Fitting a minibinder between two strands of an AMIN-like domain

This site poses a mixed chemical problem. The target, the AMIN-like domain-containing protein from Gemmatimonadota bacterium, offers a greasy patch (Phe9, Pro11, Val14, Met18, Met148) beside two strands, residues 25 to 27 and 144 to 147, whose backbones can pair with a partner. Charges sit among them: Arg27, Asp28 and Glu146. A binder has to cover the grease, pair with the strands and answer the charges all at once. The starting minibinder, 64 residues long, places its strand 3 along target residues 144 to 148 and its strand 4 along residues 24 to 26. Everything said here about structure and binding comes from computer prediction; nothing has been measured.

Target sequence: MTEVDYGEFDPSEVALSMPWTRNTISRDPDPEDAPARLTDVSTSRSRGYDRVVFSFSPELPGYRFTQTAESGGGCDGTEPLSDAPGHVVVEFTRAVSNEGGSPLVGDRNRSTDFPALADAVQACDQDDTVRWLLGTSGVVDYRILEIMGEPRLVVDLRHP

Starting binder sequence: MIRVERYEPYVTVTLTDDDDDDDASVALVFFSGRSRFRVDLGGRTYEADVRRRNGRWDVSVRRL

The two are predicted to dock like this:
Amino acid sequence: MTEVDYGEFDPSEVALSMPWTRNTISRDPDPEDAPARLTDVSTSRSRGYDRVVFSFSPELPGYRFTQTAESGGGCDGTEPLSDAPGHVVVEFTRAVSNEGGSPLVGDRNRSTDFPALADAVQACDQDDTVRWLLGTSGVVDYRILEIMGEPRLVVDLRHP
Amino acid sequence: MIRVERYEPYVTVTLTDDDDDDDASVALVFFSGRSRFRVDLGGRTYEADVRRRNGRWDVSVRRL
């Protein structure tokens, strides 16, 4: 395995040429890995898209992205956790976002006044499953980028 | 249709449903190993298996 230098390369520039989708994309977890730790979620607004970055250690988990109108509830509940008109539901499998019950991500419920992203909410962190709800301004296109060296999952939400 | 665009240091795998002019793609950057991901497209599920070996990208896609 060759160590890669990330110095002047910006991986997020790769996403600028990718097509947009509304289709479900998923990845099974590696069964031999310990659960990945979700340690940070960042949100930002750029020209033409909003970006959410999920940071993991030591490697990426399984994931499933689904576009839906309904937010769904928490781990076992059905009460909506977001009243946005659309949602990209992000489920991480073989993943945890706590240590001994203490959350690893500080801001787990944030409202954004971005053109596509209205809110970002951690819906569940239980049974090696972490679910986040990306509340959107309606049905939006998205794209994803897997970064392995510094494990991150980058999600862009296209401005309407 | 399946398009694979290889750029250093990344690869983009794009699947296209020509009937609906619909796409889905995933980009992978700086990995040494493997990613297997699935895309639901045109009522079908596809699985892409992407591996980096000896500085080269190996990509295969199959319909499940």
């Amino acid at each position: 395995m060759t160590e890669v230098d990330y110095g002047e390369f910006d991986p997020s520039e790769v996403a600028l040429s990718m097509p947009w989708t509304r289709n479900t994309i998923s990845r099974d977890p590696d069964p031999e890995d310990a659960p990945a730790r979700l340690t940070d979620v960042s949100t930002s607004r750029s020209r033409g898209y909003d970006r959410v970055v999920f940071s993991f250690s030591p490697e990426l988990p399984g994931y499933r992205f689904t576009q839906t109108a309904e937010s769904g509830g928490g781990c076992d509940g059905t009460e909506p956790l977001s009243d946005a008109p659309g949602h990209v539901v992000v489920e991480f499998t073989r993943a945890v976002s706590n240590e001994g019950g203490s959350p690893l991500v500080g801001d787990r419920n944030r409202s954004t006044d971005f053109p596509a992203l209205a809110d970002a909410v951690q819906a569940c962190d239980q049974d090696d499953t972490v679910r986040w709800l990306l509340g959107t301004s309606g049905v939006v296109d998205y794209r994803i980028l897997e970064i392995m060296g510094e494990p991150r999952l980058v999600v862009d939400l296209r401005h309407p | 249709m399946i398009r694979v665009e290889r750029y250093e240091p990344y690869v983009t795998v794009t699947l296209t449903d020509d009937d609906d002019d619909d796409d889905a793609s995933v980009a992978l950057v700086f990995f040494s190993g493997r990613s297997r991901f699935r895309v639901d497209l045109g009522g079908r599920t596809y699985e892409a298996d992407v591996r980096r070996r000896n500085g080269r990208w190996d990509v295969s896609v199959r319909r499940l």

1. What do an added hydroxyl, a new positive charge and a longer acid do at the edges of the interface? The first step combines three binder mutations: phenylalanine 30 to tyrosine, serine 35 to arginine and aspartate 40 to glutamate. In the parent, Phe30 only grazes the target's Met148, Ser35 hydrogen-bonds to Glu146, and Asp40 pairs through its backbone with Thr24 and rests against it.
Result: The trio is predicted to be advantageous and becomes the parent. Tyr30 now lies against Phe9, Pro11 and Met148. Arg35 forms a salt bridge with Glu146, though it also sits close to the like-charged Arg27. Glu40 keeps its hold on Thr24 and adds a salt bridge with Arg64. The added aromatic and charged contacts probably help, but the step cannot divide the credit.

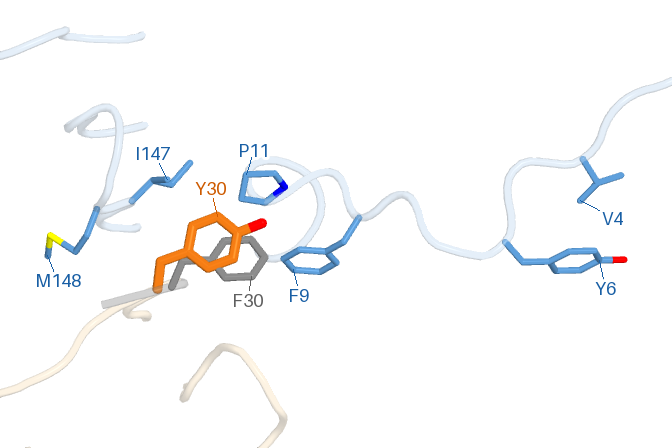
Phenylalanine 30 to tyrosine, with the old side chain in gray, the new one in orange and target residues, including Phe9, Pro11 and Met148, in blue. In every panel, a dashed line is a polar contact in that particular model; the text counts only contacts that most of the models share.

2. Can strand 4 take more polar or differently shaped side chains? This step changes arginine 36 to tyrosine, valine 39 to glutamine and glutamate 40 to aspartate. Arg36 lies loosely near the target's Ser26, Arg27 and Asp28, Val39 covers Ile25, and Glu40 holds Thr24 and Arg64.
Result: Computed binding goes down sharply, and the parent stays. The prediction no longer settles on a reliable placement, so there are no new contacts to read. Polar glutamine facing greasy Ile25 is one suspect, but the three mutations are not separated.

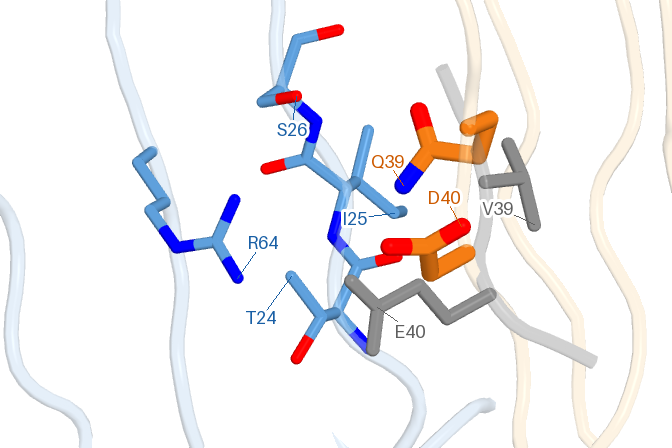
Valine 39 to glutamine and glutamate 40 to aspartate, laid onto the earlier design's pose near target residues Thr24, Ile25, Ser26 and Arg64.

3. Does the interface need the charges at positions 23 and 38? Here aspartate 23 becomes serine and arginine 38 becomes threonine. Asp23 touches the target's Pro19 and hydrogen-bonds through its own backbone to Thr21 and Asn23. Arg38 pairs backbone to backbone with Ser26 and forms a salt bridge with Asp28.
Result: The pair is predicted to improve binding, and it is carried forward as the new parent. Both backbone pairings survive, while the contact with Pro19 and the salt bridge with Asp28 disappear. It seems that neither charge is essential as long as the backbone pairing holds, though the step does not show which mutation brings the gain.

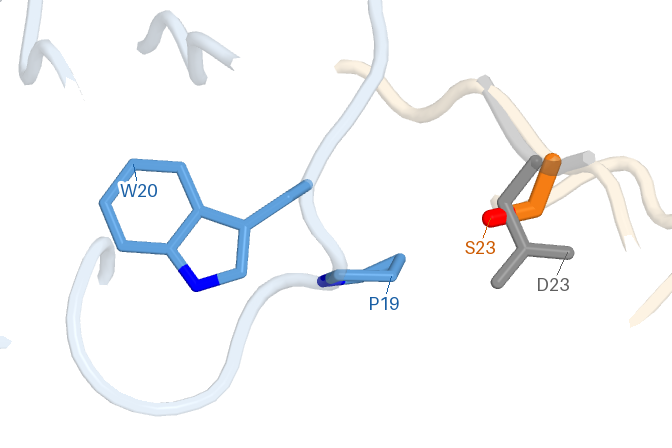
Aspartate 23 to serine, near target residues Pro19 and Trp20.

4. How does the greasy patch respond when its neighbours change size and charge together? The mutations are tyrosine 10 to arginine, valine 29 to phenylalanine and arginine 35 to alanine. Tyr10 rests on the target's Val14. Val29 touches Phe9, Pro11, Val14 and Ile147 and pairs through its backbone with Glu146 and Met148. Arg35 bridges to Glu146 and lies along Arg27.
Result: The combination is predicted to be severely damaging, and the parent is kept. Arg10 still reaches Val14, and Phe29 keeps its backbone pairing but trades Pro11 for Leu145. Ala35 gives up the salt bridge, and the unchanged Tyr30 loses Pro11 and Met148. The larger ring at position 29 may disturb the fit around Pro11, although the other two mutations could share the blame.

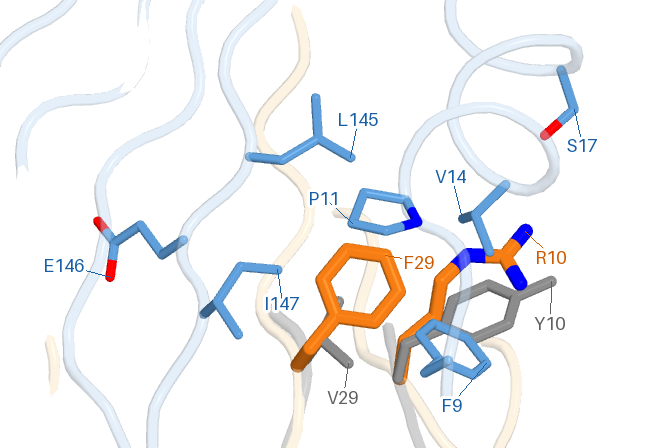
Valine 29 to phenylalanine and tyrosine 10 to arginine, near target residues including Phe9, Pro11, Val14 and Leu145.

5. What if valine 29 alone grows by one carbon? The single mutation is valine 29 to leucine, in the same pocket formed by the target's Phe9, Pro11, Val14 and Ile147.
Result: This too is predicted to impair binding strongly, so the parent stands. Leu29 keeps both backbone hydrogen bonds and still meets Phe9 and Ile147, but it loses Pro11 and Val14, and neighbouring Tyr30 lets go of Phe9. Greasiness is unchanged, so the extra size is the likelier problem.

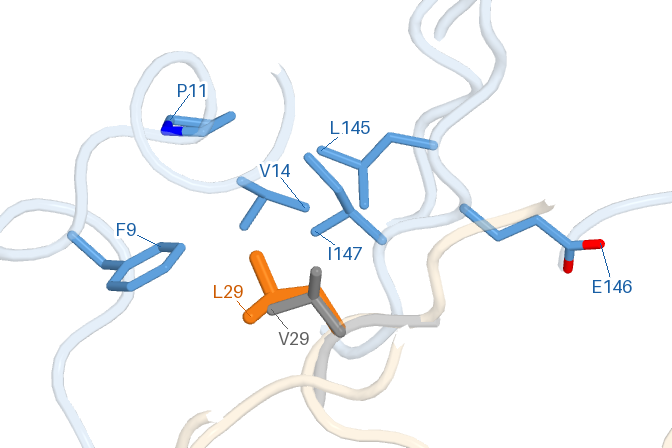
Valine 29 to leucine, near target residues including Phe9, Pro11, Val14 and Ile147.

6. Can isoleucine serve at two greasy positions? Valine 26 becomes isoleucine, and so does phenylalanine 31. Val26 leans on the target's Ile25, and Phe31 on Met148.
Result: Computed binding goes down by a wide margin, and the parent remains. Ile26 moves from Ile25 to Tyr63 and Ile144, while Ile31 still touches Met148. Tyr30 shifts from Met148 to Ile147. Losing the aromatic ring at position 31 may matter, but the contacts do not settle which mutation does the harm.

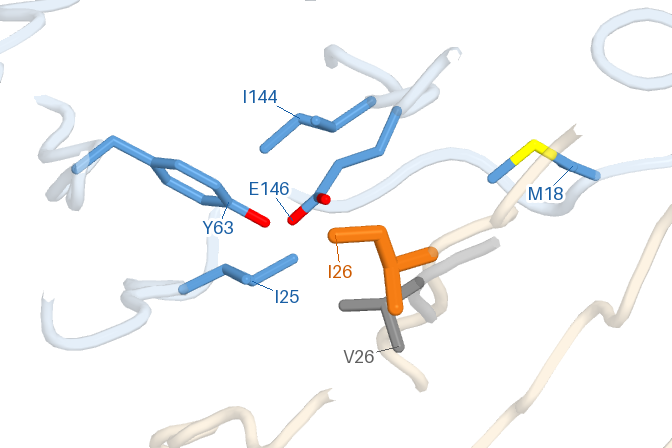
Valine 26 to isoleucine, near target residues including Ile25, Tyr63 and Ile144.

7. Would extra hydrogen-bonding groups help strand 3 grip its partner? This step brings alanine 27 to asparagine, arginine 35 to asparagine and arginine 36 to lysine. Ala27 touches the target's Met18 and pairs through its backbone with Glu146. Arg35 bridges to Glu146, and Arg36 stays loosely near Ser26, Arg27 and Asp28.
Result: The set is predicted to be highly damaging, and the parent does not change. Asn27 actually gains contacts: it touches Leu145, and its side chain hydrogen-bonds to the backbone of Ile144. Asn35 keeps only a hydrogen bond to Glu146, and Lys36 stays near Arg27 alone. Exchanging a salt bridge for a neutral hydrogen bond at position 35 is a plausible cost, but it is not isolated.

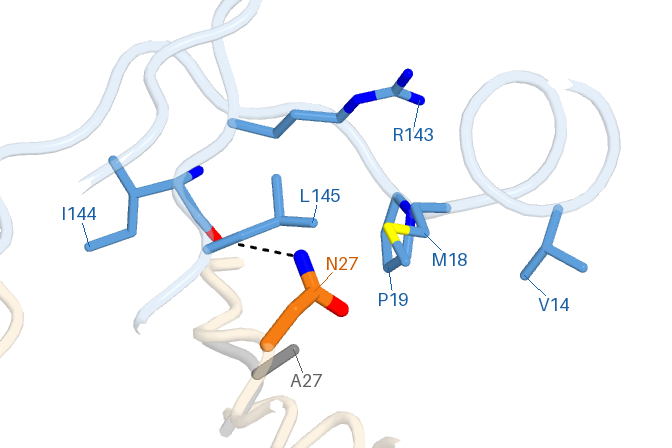
Alanine 27 to asparagine, near target residues including Met18, Ile144 and Leu145.

8. How much does the acid at position 40 contribute? Glutamate 40 becomes serine, on its own. Glu40 pairs through its backbone with the target's Thr24, rests against that residue and forms a salt bridge with Arg64.
Result: The mutation is predicted to be tolerated, with binding about level, and the parent is retained. Ser40 keeps the backbone pairing but loses both side-chain contacts. That suggests the salt bridge with Arg64 adds little here.

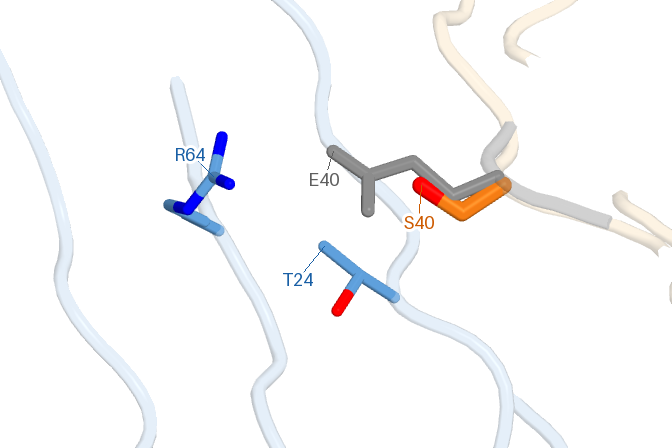
Glutamate 40 to serine, near target residues Thr24 and Arg64.

9. Is a side chain branched like valine, but longer, acceptable at position 29? The mutation is valine 29 to isoleucine, again facing the target's Phe9, Pro11, Val14 and Ile147.
Result: It is predicted to impair binding, clearly though less severely than leucine does, and the parent stays. Ile29 keeps its backbone pairing and touches Phe9, Leu145 and Ile147, but not Pro11 or Val14. Tyr30 also loses Pro11. The pattern again points to a pocket with little room beyond valine.

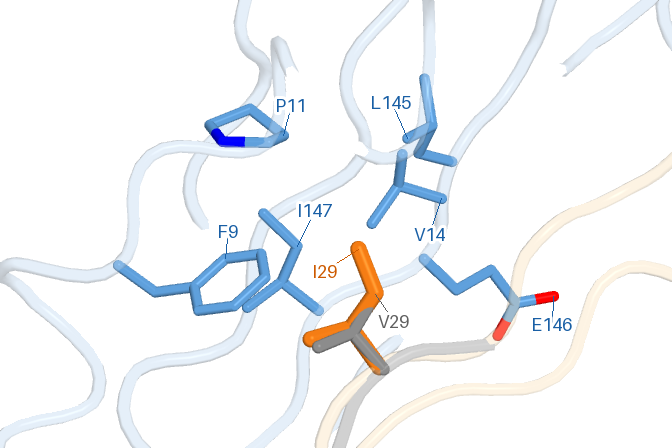
Valine 29 to isoleucine, near target residues including Phe9, Pro11, Val14 and Leu145.

10. What does valine 39 contribute by itself? It is trimmed to alanine, with nothing else altered. Val39 covers the target's Ile25.
Result: Computed binding goes down, so the parent holds its place. Ala39 only brushes Thr24 and Ile25. New contacts at Ala24 and Ala27 on strand 3 do not make up for it. The likely cause is the loss of greasy surface over Ile25.

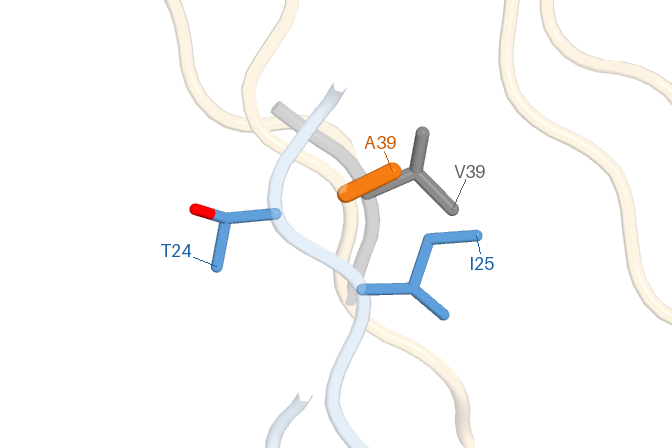
Valine 39 to alanine, near target residues Thr24 and Ile25.

11. Can a residue away from the target matter? Alanine 48 on strand 5 becomes valine. Ala48 makes no lasting contact with the target.
Result: The mutation is predicted to be advantageous and is adopted into the parent. Val48 does not reach the target either. Ser23 regains Pro19, while Val26 and Val39 lose Ile25, so the contacts do not account for the gain. Valine suits strands well, and a steadier binder fold is one possibility.

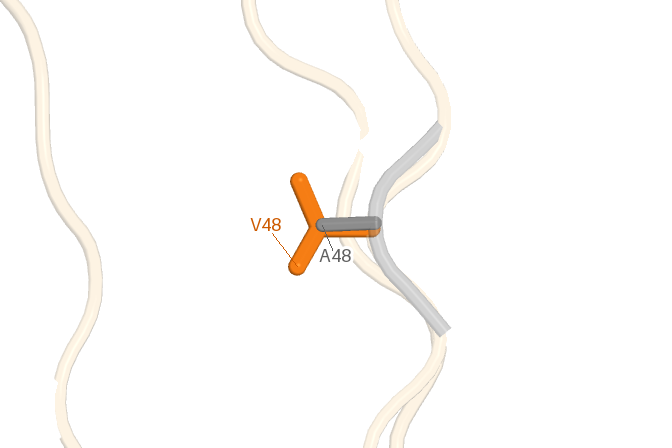
Alanine 48 to valine, with no target residue close enough to be drawn.

12. Does tyrosine 30 need its hydroxyl? The step changes it to phenylalanine, along with serine 23 to glutamine and arginine 35 to serine. Ser23 touches the target's Pro19 and pairs through its backbone with Thr21 and Asn23. Tyr30 covers Phe9, Pro11 and Met148, and Arg35 bridges to Glu146.
Result: Together they are predicted to be very damaging, and the parent is unchanged. Gln23 keeps every contact of Ser23. Phe30 loses Pro11 but gains Val4, Tyr6 and Ile147. Ser35 merely skims Arg27 and Glu146, so the lost salt bridge is a reasonable suspect, not a proven cause.

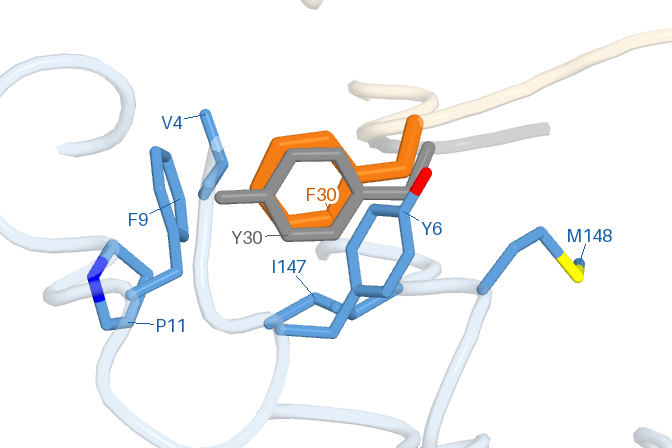
Tyrosine 30 to phenylalanine, near target residues including Val4, Tyr6, Phe9 and Met148.

13. Can a charged chain replace the ring at position 37? Phenylalanine 37 becomes arginine, alone. Phe37 lies against the target's Arg27 and Glu146.
Result: The change is predicted to impair binding severely, and the parent stays. No dependable placement emerges, so new contacts cannot be described. Arginine exchanges aromatic surface for a positive charge near Arg27, which probably explains the loss.

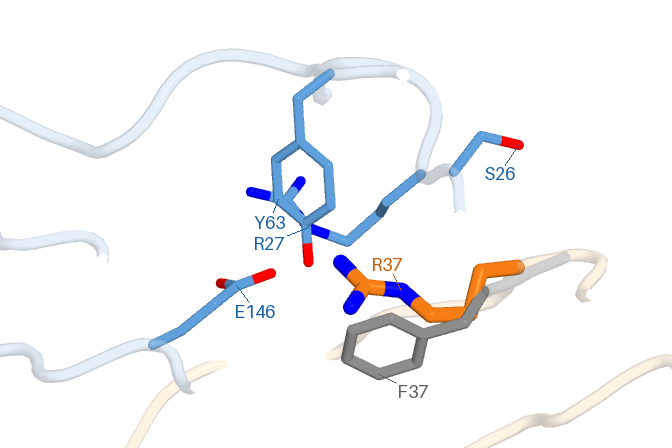
Phenylalanine 37 to arginine, laid onto the earlier design's pose near target residues Ser26, Arg27, Tyr63 and Glu146.

14. Do the loop's rings and the neighbouring charge allow substitutes? Tyrosine 30 becomes asparagine, phenylalanine 31 becomes tyrosine and arginine 35 becomes lysine. Tyr30 covers the target's Phe9, Pro11 and Met148, Phe31 meets Met148, and Arg35 bridges to Glu146.
Result: Computed binding falls steeply, and the parent is kept. Asn30 retains only Met148, and Tyr31 still touches that residue. Lys35 stays beside Arg27 but bridges to Asp30 instead of Glu146. The small polar asparagine leaves greasy surface uncovered, a likely part of the loss.

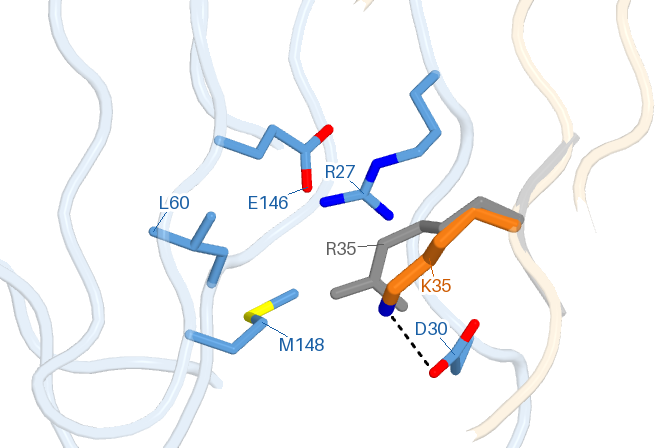
Arginine 35 to lysine, near target residues including Arg27, Asp30 and Glu146.

15. Is there room for more bulk at position 27? Alanine 27 becomes valine, together with tyrosine 30 to isoleucine and arginine 36 to histidine. Ala27 touches the target's Met18 and pairs with Glu146, Tyr30 covers Phe9, Pro11 and Met148, and Arg36 stays loosely near Ser26, Arg27 and Asp28.
Result: The trio is predicted to be strongly damaging, and the parent survives. The model finds no trustworthy arrangement, which leaves no contacts to compare. Isoleucine's lack of an aromatic ring at position 30 may contribute, but the cause stays open.

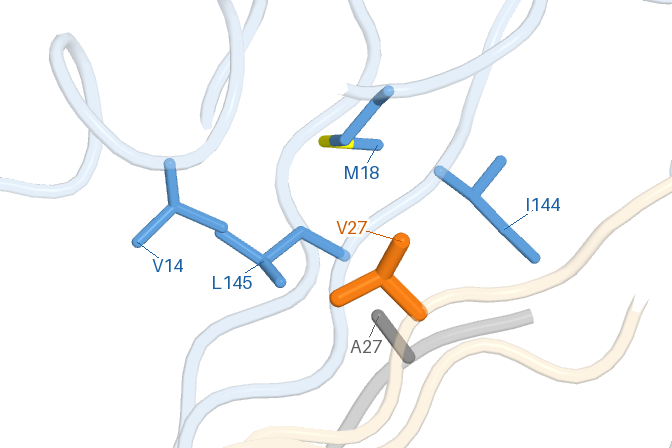
Alanine 27 to valine, near target residues Val14, Met18, Ile144 and Leu145.

16. What happens when a rigid, greasy residue at the rim becomes an acid? Proline 9 becomes aspartate, by itself. Pro9 rests on the target's Phe9.
Result: The mutation is predicted to improve binding, and the design carrying it becomes the parent. Asp9 has only slight contact with Phe9, so the gain does not come from a visible new contact, and its cause remains unclear.

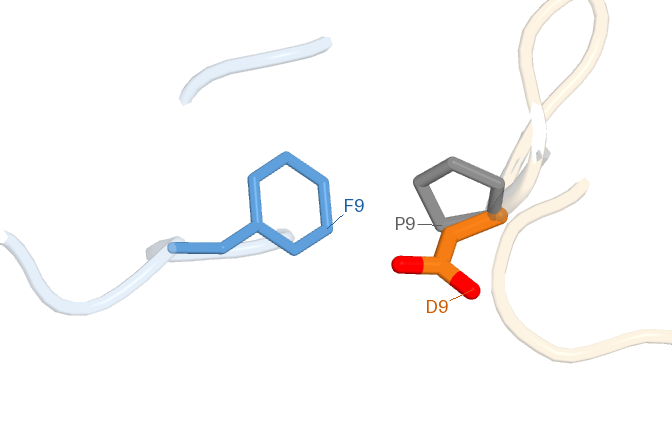
Proline 9 to aspartate, near target residue Phe9.

17. Can strand 3 accept a long positive chain and a sulfur-containing one? Serine 23 becomes lysine and leucine 28 becomes methionine. Ser23 touches the target's Pro19 and pairs through its backbone with Thr21 and Asn23, while Leu28 lies against Glu146.
Result: The pair is predicted to be tolerated, with no real change, and the parent stays. Lys23 and Met28 repeat the contacts of the residues they replace, which fits the level outcome.

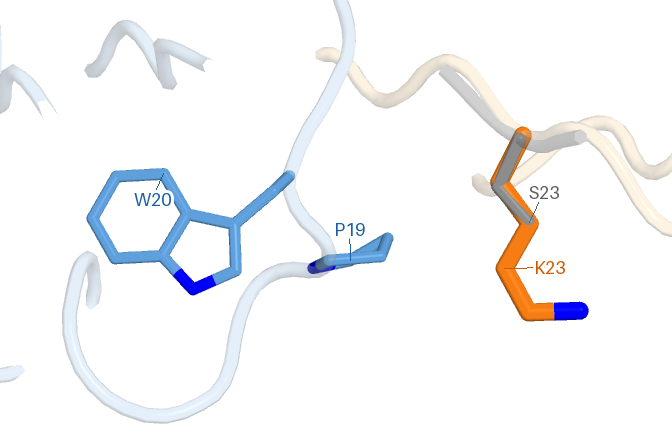
Serine 23 to lysine, near target residues Pro19 and Trp20.

The best design overall is the parent from step 16. It is predicted to bind far better than the start and carries Asp9, Ser23, Tyr30, Arg35, Thr38, Glu40 and Val48.

Final binder sequence: MIRVERYEDYVTVTLTDDDDDDSASVALVYFSGRRRFTVELGGRTYEVDVRRRNGRWDVSVRRL

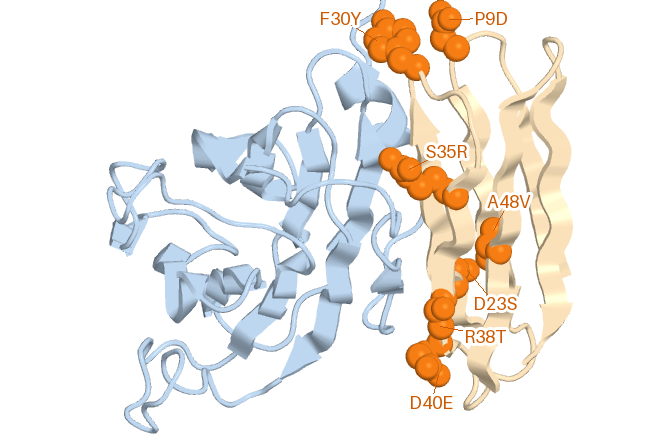
The whole final complex, target in pale blue and binder in pale orange, with the side chains that differ from the start as orange spheres.

What does this target want from a binder? The predictions favor a compact greasy core with backbone pairing on both sides. Position 29 carries the clearest lesson: valine suits the pocket around Phe9, Pro11 and Val14, while leucine and isoleucine each lower computed binding alone. Position 37 favors phenylalanine over arginine, and position 39 favors valine over the smaller alanine. At position 30, tyrosine covers Phe9, Pro11 and Met148; phenylalanine, asparagine and isoleucine appear only in losing groups, so the preference is likely but not isolated. The same doubt applies to arginine 35, whose salt bridge with Glu146 is missing from the modelled losing variants, and to small alanine 27. Position 40 needs its backbone pairing with Thr24 more than its acid, and position 23 accepts serine and, alongside methionine 28, lysine. Aspartate 9 and valine 48 are favored for reasons the contacts do not show. The predictions advise against oversizing position 29, thinning the cover over Ile25 or placing a positive charge at position 37.